# Designing a minibinder for adenylate kinase

The target is adenylate kinase from unclassified Candidatus Micrarchaeota.

Target sequence: MGRVIVLFGAPGSGKGTQGEMLEKQFGLPRVSTGDLFRALPDEGAGKEIQELMAHGSLVPDEKVIELLKQELAKSAYENGFILDGFPRTVPQAKALDALLAELNQALEAVVYLDASEAEIKRRLGGRWTCRECNKIYNFRGKPAAECSECGGALYQREDDTPHGIEQRLRTYRQKTAPLINYYQGKGVLRKVAVPDRAQKEDVFKLVLKQLGAGTENKRK

Starting binder: MISEDVKVKAYKLPGTNLRNIERYQKIDPDDDEFEQIFMIVYNKKTKRALYLDIDGNIKILTKEQLLEKLEKMRKDMSPKVYEALKELIESL

Folding the sequences together gives this model.
């Protein structure tokens, strides 16, 4: 009935940007796990999660699914939606499939933004921030000692160092591989190889191509 | 002063016991994409917080555990951002 799209991508892959562009292009509302918890309702699943907060250490997947169900029942989502940040595991993916079936919806595509380690390192590894004014710089080599705007010292997050990026990508890929295999097996995976140094518009054209080509082949 | 490239947001949801604290950092100067470094949804009634990290893990933490996590991240932010977040968390 509606268009249901899931977005995947490691940090620095452009997932947020591509999701925003898809939302604008197709008029589909985007739902992230952050958005659900940002506005956690004081009723139903939201109230149950708030009660869990008194004693638990983790929010179980079952409660996240119930929260999603409560949100997706709104009329705003009847023509489809874009999911960002969920599922992250095969059990969660199976639970999402069951939820969509309950809502008389079906997953159209899983768009996987597959950026190389070199590309992620280029996007994040040159990122430095002024400690005083917070201006962000993207250096290709050694950074300047001081901010060109205010003279403050520059710093780099541990996660933006080459080693930090390698560790984040290794962890992400280990966690994501079974999920990618699951969706590949279901025939809904749309892998987008992010070209080195590509602009967001060029990546978006590739995303649209994957969605259009897959849609045509599946309309039997 | 916090810039367009680094955002810290704090707000109370009307009619609830919830308070949100979010930190974002721009990923690329030439791109509008922001990375959410963390998000905290604090419940004043239970005195517990949902901590949503950049990997999407959802943990339930005490205020003390939040402050411990902030201290571990101190070198990864400016003093102004650190003090702002510390003040916001301490005010929960």
């Amino acid at each position: 009935m509606g268009r249901v799209i899931v977005l995947f991508g490691a940090p620095g892959s452009g997932k947020g940007t591509q999701g925003e562009m898809l939302e604008k292009q197709f008029g589909l509302p985007r739902v992230s796990t952050g958005d659900l918890f940002r506005a956690l309702p004081d009723e139903g699943a939201g109230k149950e999660i708030q009660e869990l907060m008194a004693h638990g250490s983790l929010v179980p997947d079952e409660k996240v699914i119930e929260l999603l169900k409560q949100e997706l029942a709104k009329s705003a989502y009847e023509n489809g939606f874009i999911l960002d940040g969920f599922p992250r595991t095969v059990p969660q993916a199976k639970a999402l499939d069951a939820l969509l079936a309950e809502l008389n919806q079906a997953l159209e595509a899983v768009v996987y933004l597959d950026a190389s380690e070199a590309e992620i390192k280029r996007r994040l590894g040159g990122r430095w921030t002024c400690r005083e004014c917070n201006k962000i710089y993207n250096f290709r080599g050694k950074p300047a000692a001081e901010c060109s705007e205010c003279g403050g010292a520059l710093y780099q997050r541990e996660d933006d160092t080459p080693h930090g990026i390698e560790q984040r990508l290794r962890t992400y890929r280990q966690k994501t591989a079974p999920l990618i295999n699951y969706y590949q097996g279901k025939g809904v995976l749309r892998k987008v190889a992010v070209p080195d140094r590509a602009q967001k518009e060029d990546v978006f054209k590739l995303v649209l191509k994957q969605l259009g080509a897959g849609t045509e082949n599946k309309r039997k | 002063m916090i810039s367009e490239d680094v955002k810290v947001k704090a707000y109370k949801l009307p009619g609830t016991n919830l308070r949100n604290i979010e930190r974002y950092q721009k990923i690329d100067p030439d791109d509008d994409e922001f990375e959410q470094i963390f998000m905290i949804v604090y419940n004043k009634k239970t005195k517990r917080a949902l901590y949503l990290d950049i990997d999407g893990n959802i943990k339930i933490l005490t205020k003390e555990q939040l402050l411990e996590k902030l201290e571990k991240m101190r070198k990864d932010m400016s003093p102004k951002v650190y003090e702002a977040l510390k003040e916001l968390i301490e005010s929960l």

All structures and binding effects described here come from computation, not measurement.

## Binder loops and strands across the interface

What does L13N/D31G do to the starting design, our first template? Binder Leu13 rests against target Ala39, while Asp31, in a binder loop, grazes target Thr17 and Lys200.

Prediction: The variant is a far poorer predicted binder and cannot be placed reliably on the target. Glycine may loosen the loop, but the effects of the two mutations cannot be separated here.

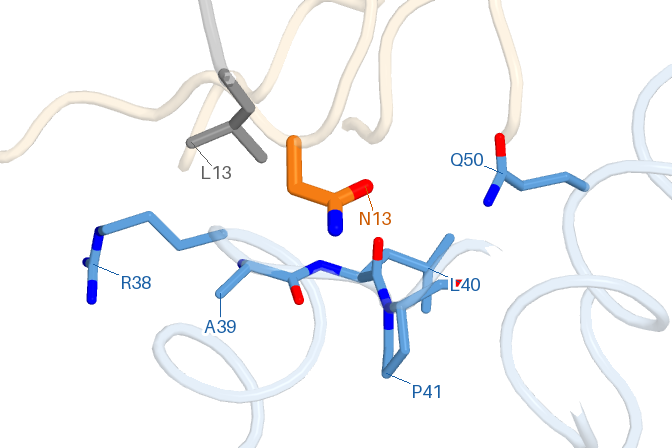
L13N overlaid on the template's pose near target Ala39 and Leu40, with the old side chain gray, the new one orange and target residues blue. Only one of the repeated predictions is pictured each time, with dashes for its possible hydrogen bonds; a bond that most other predictions lack is treated as absent in the text.

How does K26H/A49Q fare? The backbone of binder Lys26 hydrogen-bonds to target Arg127, and binder Ala49 lightly brushes target Met53.

Prediction: The pair is expected to weaken binding sharply. With no dependable pose, contacts cannot explain why, though glutamine may be too large for alanine's place in the fourth strand.

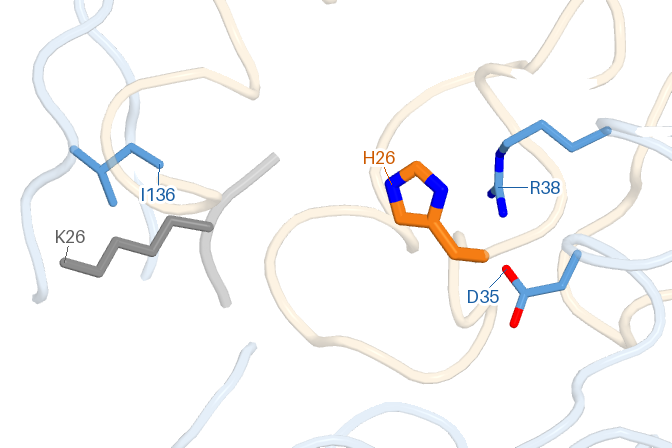
K26H overlaid on the template's pose, near target Asp35, Arg38 and Ile136.

What follows from E33P/I37Y? Binder loop residue Glu33 hydrogen-bonds to target Gly16 and Thr17, while binder Ile37 just reaches target Arg157.

Prediction: This variant is far inferior by the score, and its placement is uncertain. Proline removes a hydrogen-bonding side chain and restricts the backbone, while tyrosine adds bulk; either could be responsible.

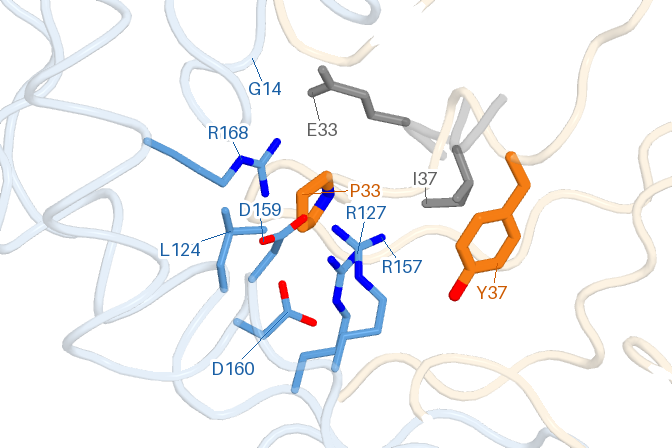
E33P/I37Y overlaid on the template's pose, near target Gly14, Arg127 and Arg157.

What happens with V6S/R48W? Binder Val6 lies against target Asn134, and binder Arg48 against target Met53.

Prediction: Modelled binding is much weaker, and no trustworthy pose emerges. Serine may give up useful nonpolar contact, or tryptophan's rigid ring may fit poorly where a flexible chain lay.

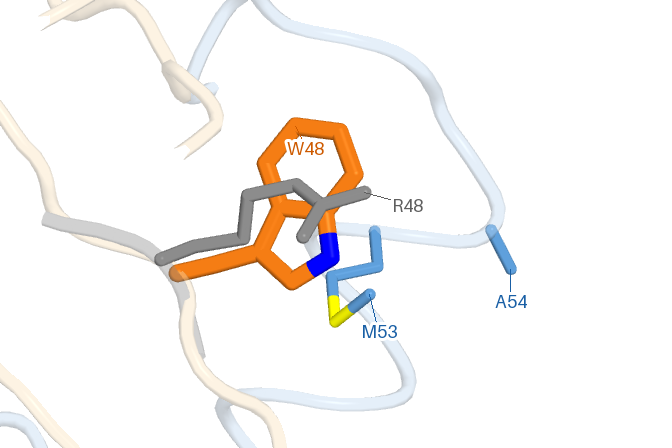
R48W beside target Met53 and Ala54.

How does M39E/I60L compare? Binder Met39 contacts target Gly34 and Arg38. Binder Ile60 nestles against target Met53 and the loop from Gly56 to Val59, sharing a backbone hydrogen bond with Ser57.

Prediction: By the score it is greatly inferior, with its position unresolved. Burying a charge in place of methionine could be costly, although leucine's different branching may also matter.

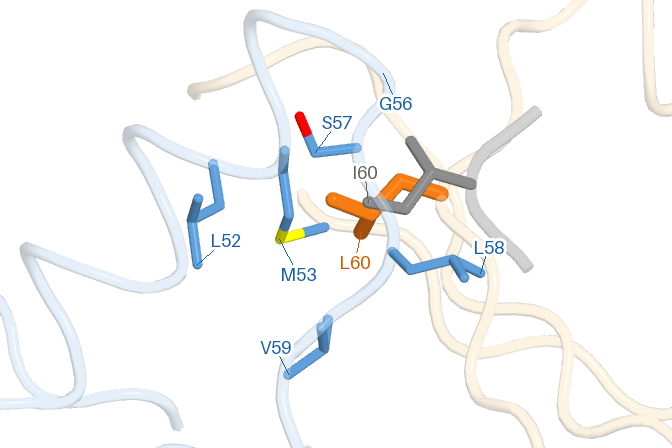
I60L beside target Met53 and the Gly56 to Val59 loop.

What is the effect of Q25K/R48E? Binder Gln25 hydrogen-bonds to target Thr129 and touches Ile136; binder Arg48 leans on target Met53.

Prediction: These mutations are predicted to weaken binding greatly, so the starting design remains the template. No reliable contacts are available. Lysine might be repelled by target Arg127 and Arg157, but the charge reversal at binder position 48 is another candidate.

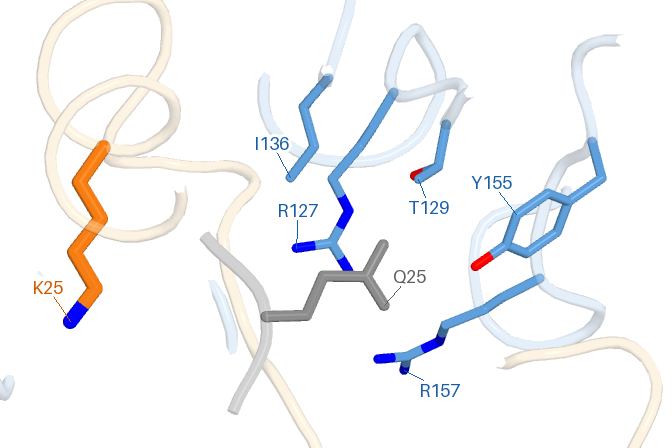
Q25K overlaid on the template's pose, near target Arg127, Thr129, Ile136 and Arg157.

## Around target Arg38 and Ala39

What does N20I do? Asn20, in the binder's second strand, lies against target Arg38 and hydrogen-bonds to its backbone.

Prediction: The mutation is predicted to strengthen binding, and this variant becomes the template. Ile20 keeps the contact without the hydrogen bond, suggesting that a nonpolar side chain suits the arginine's hydrocarbon stem. Elsewhere, binder Met39 gains contact with target Phe37 and binder Val6 with target Ile136, while binder Ile60 loses target Ser57 and Leu58.

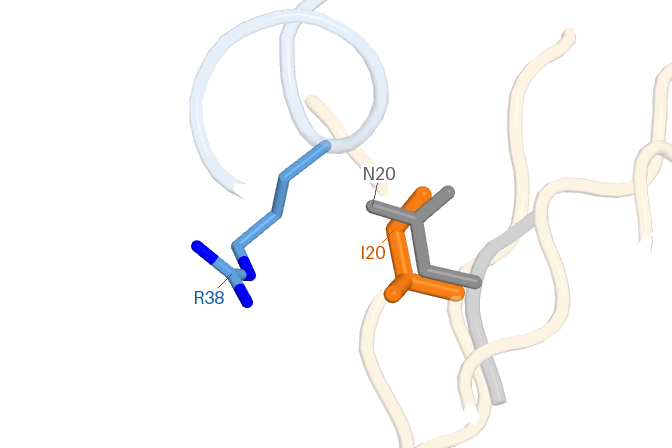
N20I beside target Arg38.

What comes of adding Y11Q/L13N? In the binder's first strand, Tyr11 rests on target Arg38, and Leu13 on target Ala39.

Prediction: The result is a better predicted binder, and both mutations are carried forward. Binder Asn13 still touches Ala39 and adds a hydrogen bond to the backbone of target Leu40, while Gln11 only skims Arg38. The new bond may help, though neither mutation is tested alone. Since L13N is acceptable here, suspicion for the first variant's result shifts toward D31G.

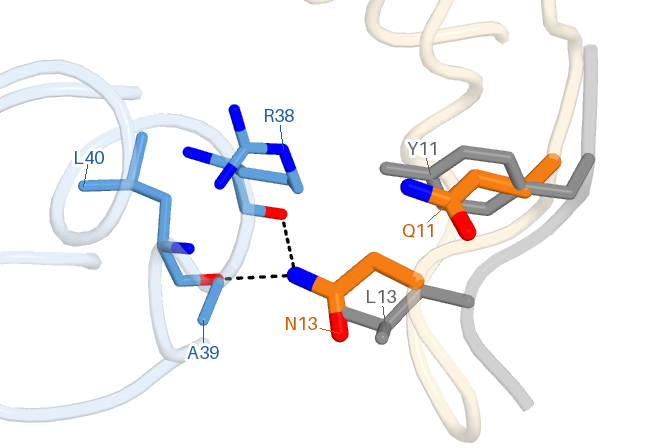
Y11Q/L13N beside target Arg38, Ala39 and Leu40.

## Binder strands and charged contacts

How does the template respond to V6K/I37P? Binder Val6 now touches target Asn134 and Ile136, while binder Ile37 has only marginal contact with target Arg157.

Prediction: Computed binding weakens severely. Neither new residue holds a steady contact, the binder shifts, and its Ile2 and Ser3 lose target Asn134. Proline, lacking a backbone amide hydrogen, may disrupt the third strand, and lysine may be a poor substitute for compact valine.

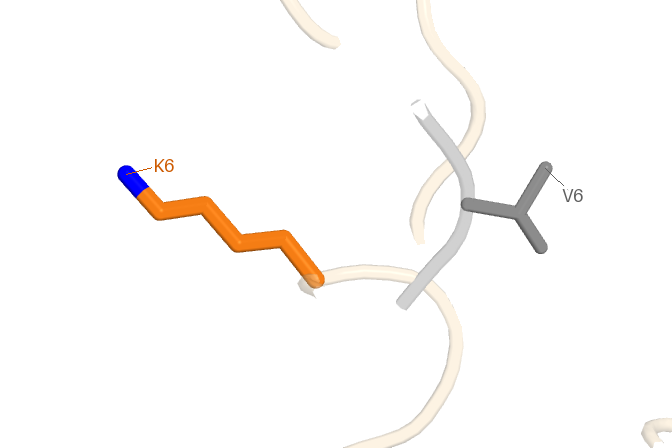
V6K with the template overlaid on the variant's pose and no target residue close enough to draw.

What about R48I/N57E? Binder Arg48 lies along target Met53 and Ala54, and binder Asn57 hydrogen-bonds to target Arg88.

Prediction: The variant is about level by the score and is not kept. Binder Ile48 retains Met53, and Glu57 forms salt bridges with target Arg88 and Lys175. Those gains may be offset by lost contacts, including that of binder Ile60 with target Gly56.

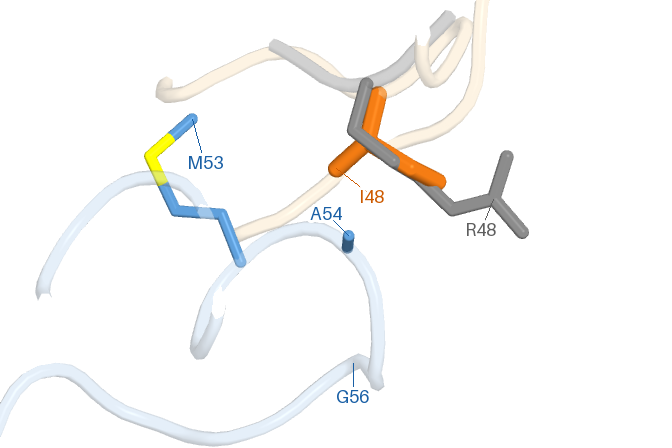
R48I beside target Met53, Ala54 and Gly56.

What does the charge reversal D32K bring? Asp32, in a binder loop, makes glancing contact with target Lys200.

Prediction: It yields a poorer predicted binder. Binder Lys32 finds no lasting partner. An acidic residue probably suits the neighborhood of the target lysine better, since charges interact even without close packing.

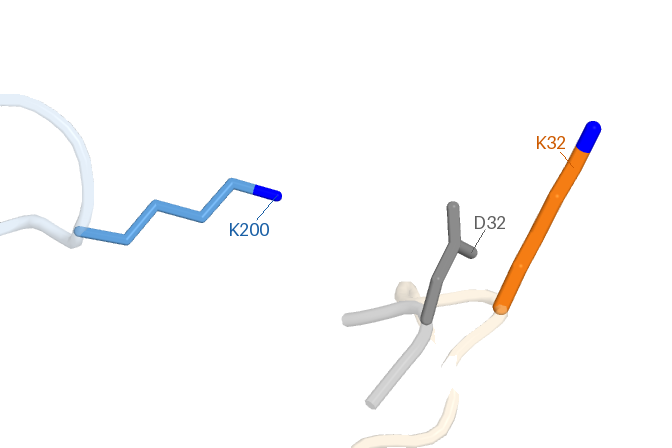
D32K near target Lys200.

Does D55S matter? Binder loop residue Asp55 forms a salt bridge with target Arg168, and its backbone hydrogen-bonds to target Arg88.

Prediction: Expected binding is essentially unchanged, and the template stays. Serine loses both interactions and barely reaches Arg88. They may contribute little overall, perhaps because polar groups must shed water to pair.

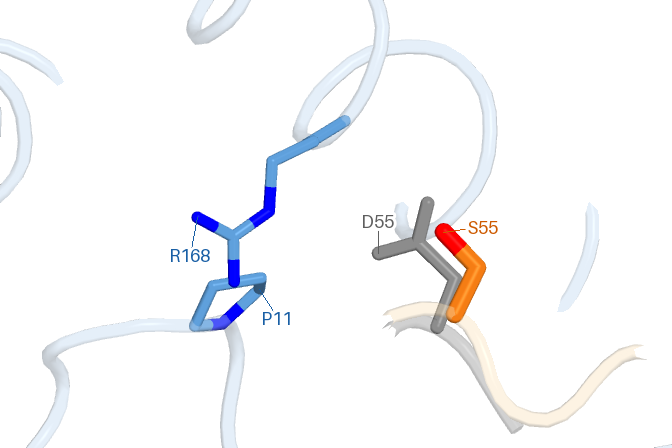
D55S near target Pro11 and Arg168.

What happens when E22D shortens a side chain? Glu22, in the binder's second strand, makes a salt bridge with target Arg38.

Prediction: The variant is inferior by the score. Asp22 keeps the bridge, but hydrogen bonds from binder Asn57 and Lys75 to target Arg88 and Arg131, respectively, disappear. Reaching Arg38 with a shorter chain may compromise the fit elsewhere.

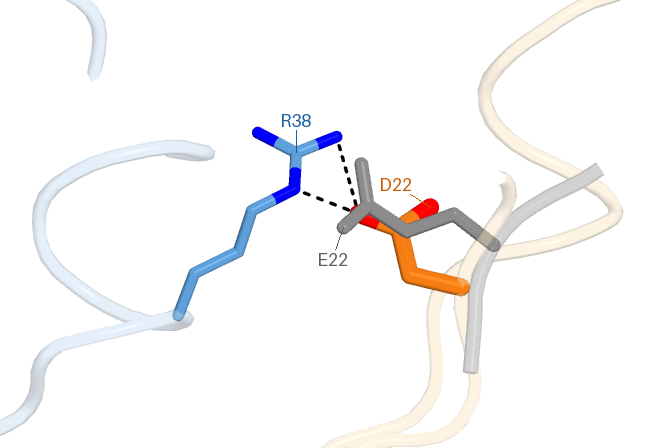
E22D beside target Arg38.

How does K26M play out? Binder Lys26 uses its backbone to hydrogen-bond to target Arg127.

Prediction: Methionine is predicted to weaken binding. The backbone bond survives, while binder Pro79 loses target Arg131 and binder Ile60 regains target Ser57. These contacts do not clearly explain the result; lysine's charge or polarity may matter.

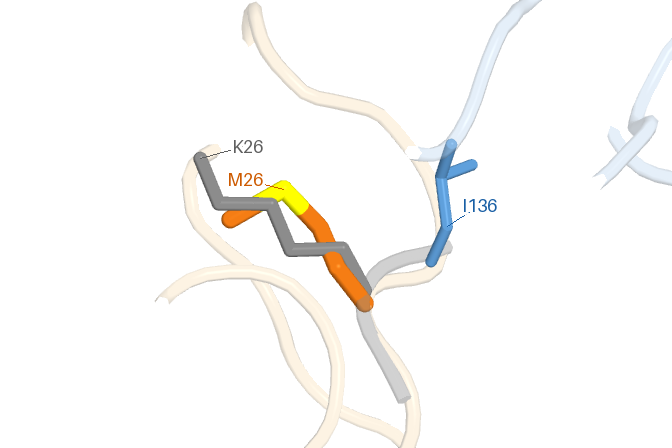
K26M near target Ile136.

## Near target Arg157 and Arg168

What does I54V change? Ile54, in a binder loop, sits against target Arg168.

Prediction: Modelled binding stays about the same, and isoleucine is retained. The smaller valine only grazes target Arg157, Asp159 and Arg168, while binder Ile37 gains contact with Arg157, possibly compensating.

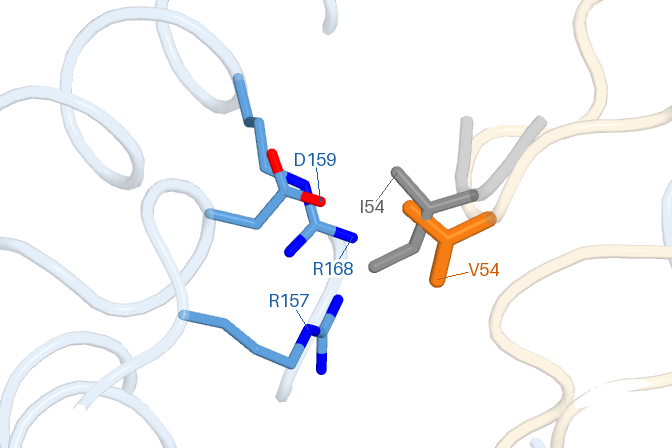
I54V near target Arg157, Asp159 and Arg168.

Where does D76Y lead? Binder loop residue Asp76 touches target Arg157 and hydrogen-bonds to the backbone of target Glu158.

Prediction: It gives a comparable predicted binder, leaving the template as it is. Tyrosine spreads over target Arg157, Glu158 and Thr161 but lacks that hydrogen bond, and binder Val6 loses target Ile136. Gains and losses appear to cancel.

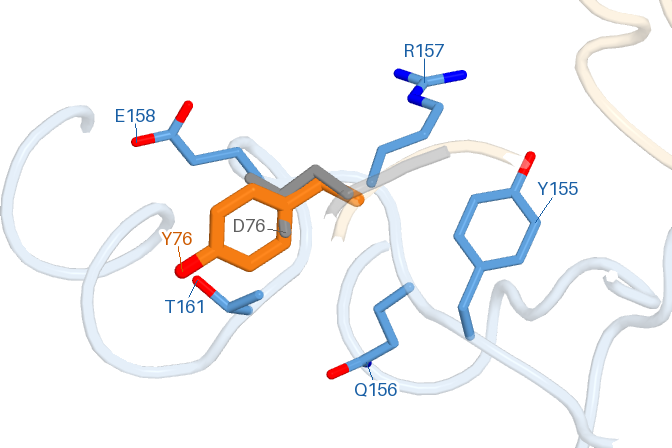
D76Y beside target Arg157, Glu158 and Thr161.

## The target's Phe37 helix and Ile136 strand

What results from Y24I/L52Y? Both binder strand residues make only faint contact, Tyr24 with target Arg38 and Leu52 with target Gly34.

Prediction: This variant is superior by the score and becomes the template. Binder Tyr52 settles against target Thr33, Gly34 and Phe37, hydrogen-bonding to Thr33 and the Gly34 backbone. Binder Ile24 has no stable target contact, and its neighbors Gln25 and Lys26 lose hydrogen bonds. Tyrosine's ring and hydroxyl plausibly suit this partly nonpolar, partly polar patch, but its contribution is not isolated.

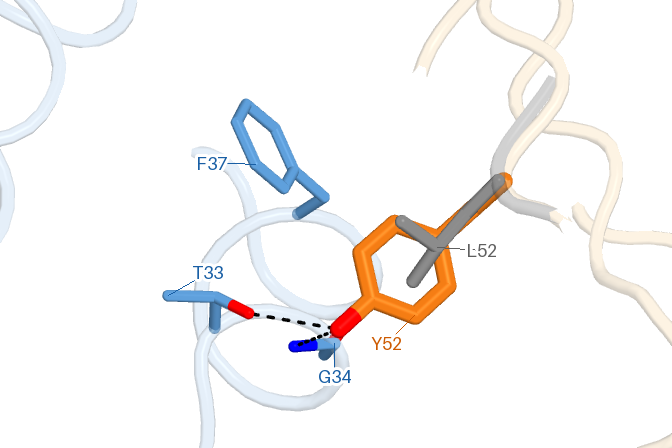
L52Y beside target Thr33, Gly34 and Phe37.

How does P29F compare? Binder loop residue Pro29 fits against target Ile136, Tyr137 and Asn138.

Prediction: It is a much poorer predicted binder. Phenylalanine keeps Ile136 and Asn138 but trades Tyr137 for target Arg127. The backbones of binder Ile27 and Met77 lose hydrogen bonds to target Arg127 and Arg131, respectively. Proline's compact, rigid ring probably holds the loop in a suitable shape.

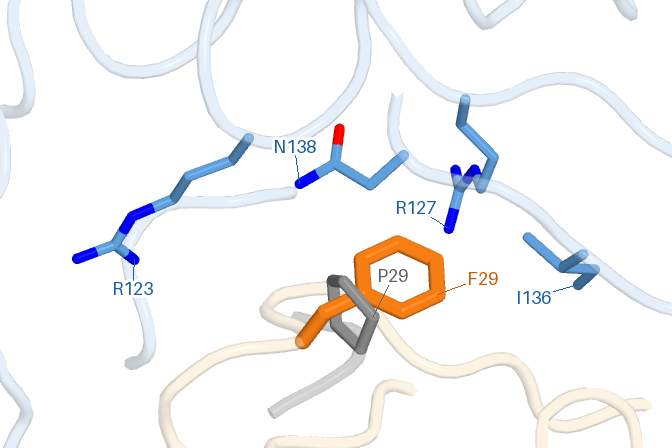
P29F with the template overlaid on the variant's pose, near target Arg127, Ile136 and Asn138.

## The whole interface

The best design combines Y11Q/L13N/N20I/Y24I/L52Y. It is far superior to the start by the score, and its interface is predicted with confidence.

Final binder: MISEDVKVKAQKNPGTNLRIIERIQKIDPDDDEFEQIFMIVYNKKTKRALYYDIDGNIKILTKEQLLEKLEKMRKDMSPKVYEALKELIESL

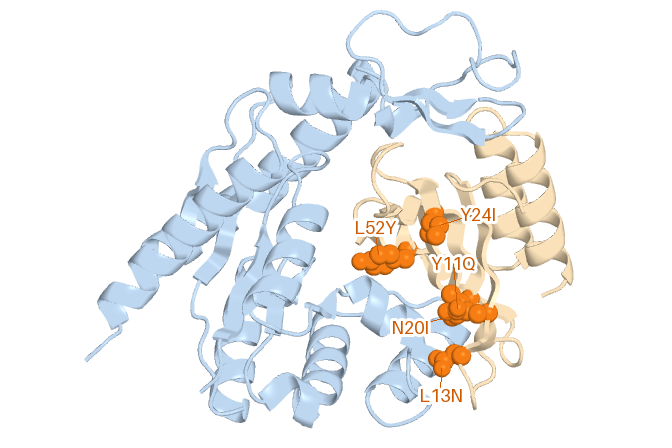
The final complex, with the target pale blue, the binder pale orange and side chains that differ from the start as orange spheres.

Along target Thr33 to Leu40, the predictions favor nonpolar packing combined with well-placed polar groups. On the binder, that means isoleucine at 20 and glutamate rather than aspartate at 22, both facing target Arg38. Asparagine at 13, methionine at 39 and tyrosine at 52 also appear suitable, though their evidence comes from paired mutations.

Against target Asn134 to Asn138, the predictions favor binder Pro29 and, less certainly, the small nonpolar Val6. The best design also retains Leu50 and Ile60 against target Met53. Lysine is preferred to methionine at binder position 26, and aspartate to lysine at 32, while positions 54, 55 and 76 tolerate the substitutions tried.

The predictions argue against a bulky ring at binder position 29 and a positive charge near target Lys200. More tentatively, they discourage glycine at 31, proline at 33 or 37, and an acid at 39 in the binder.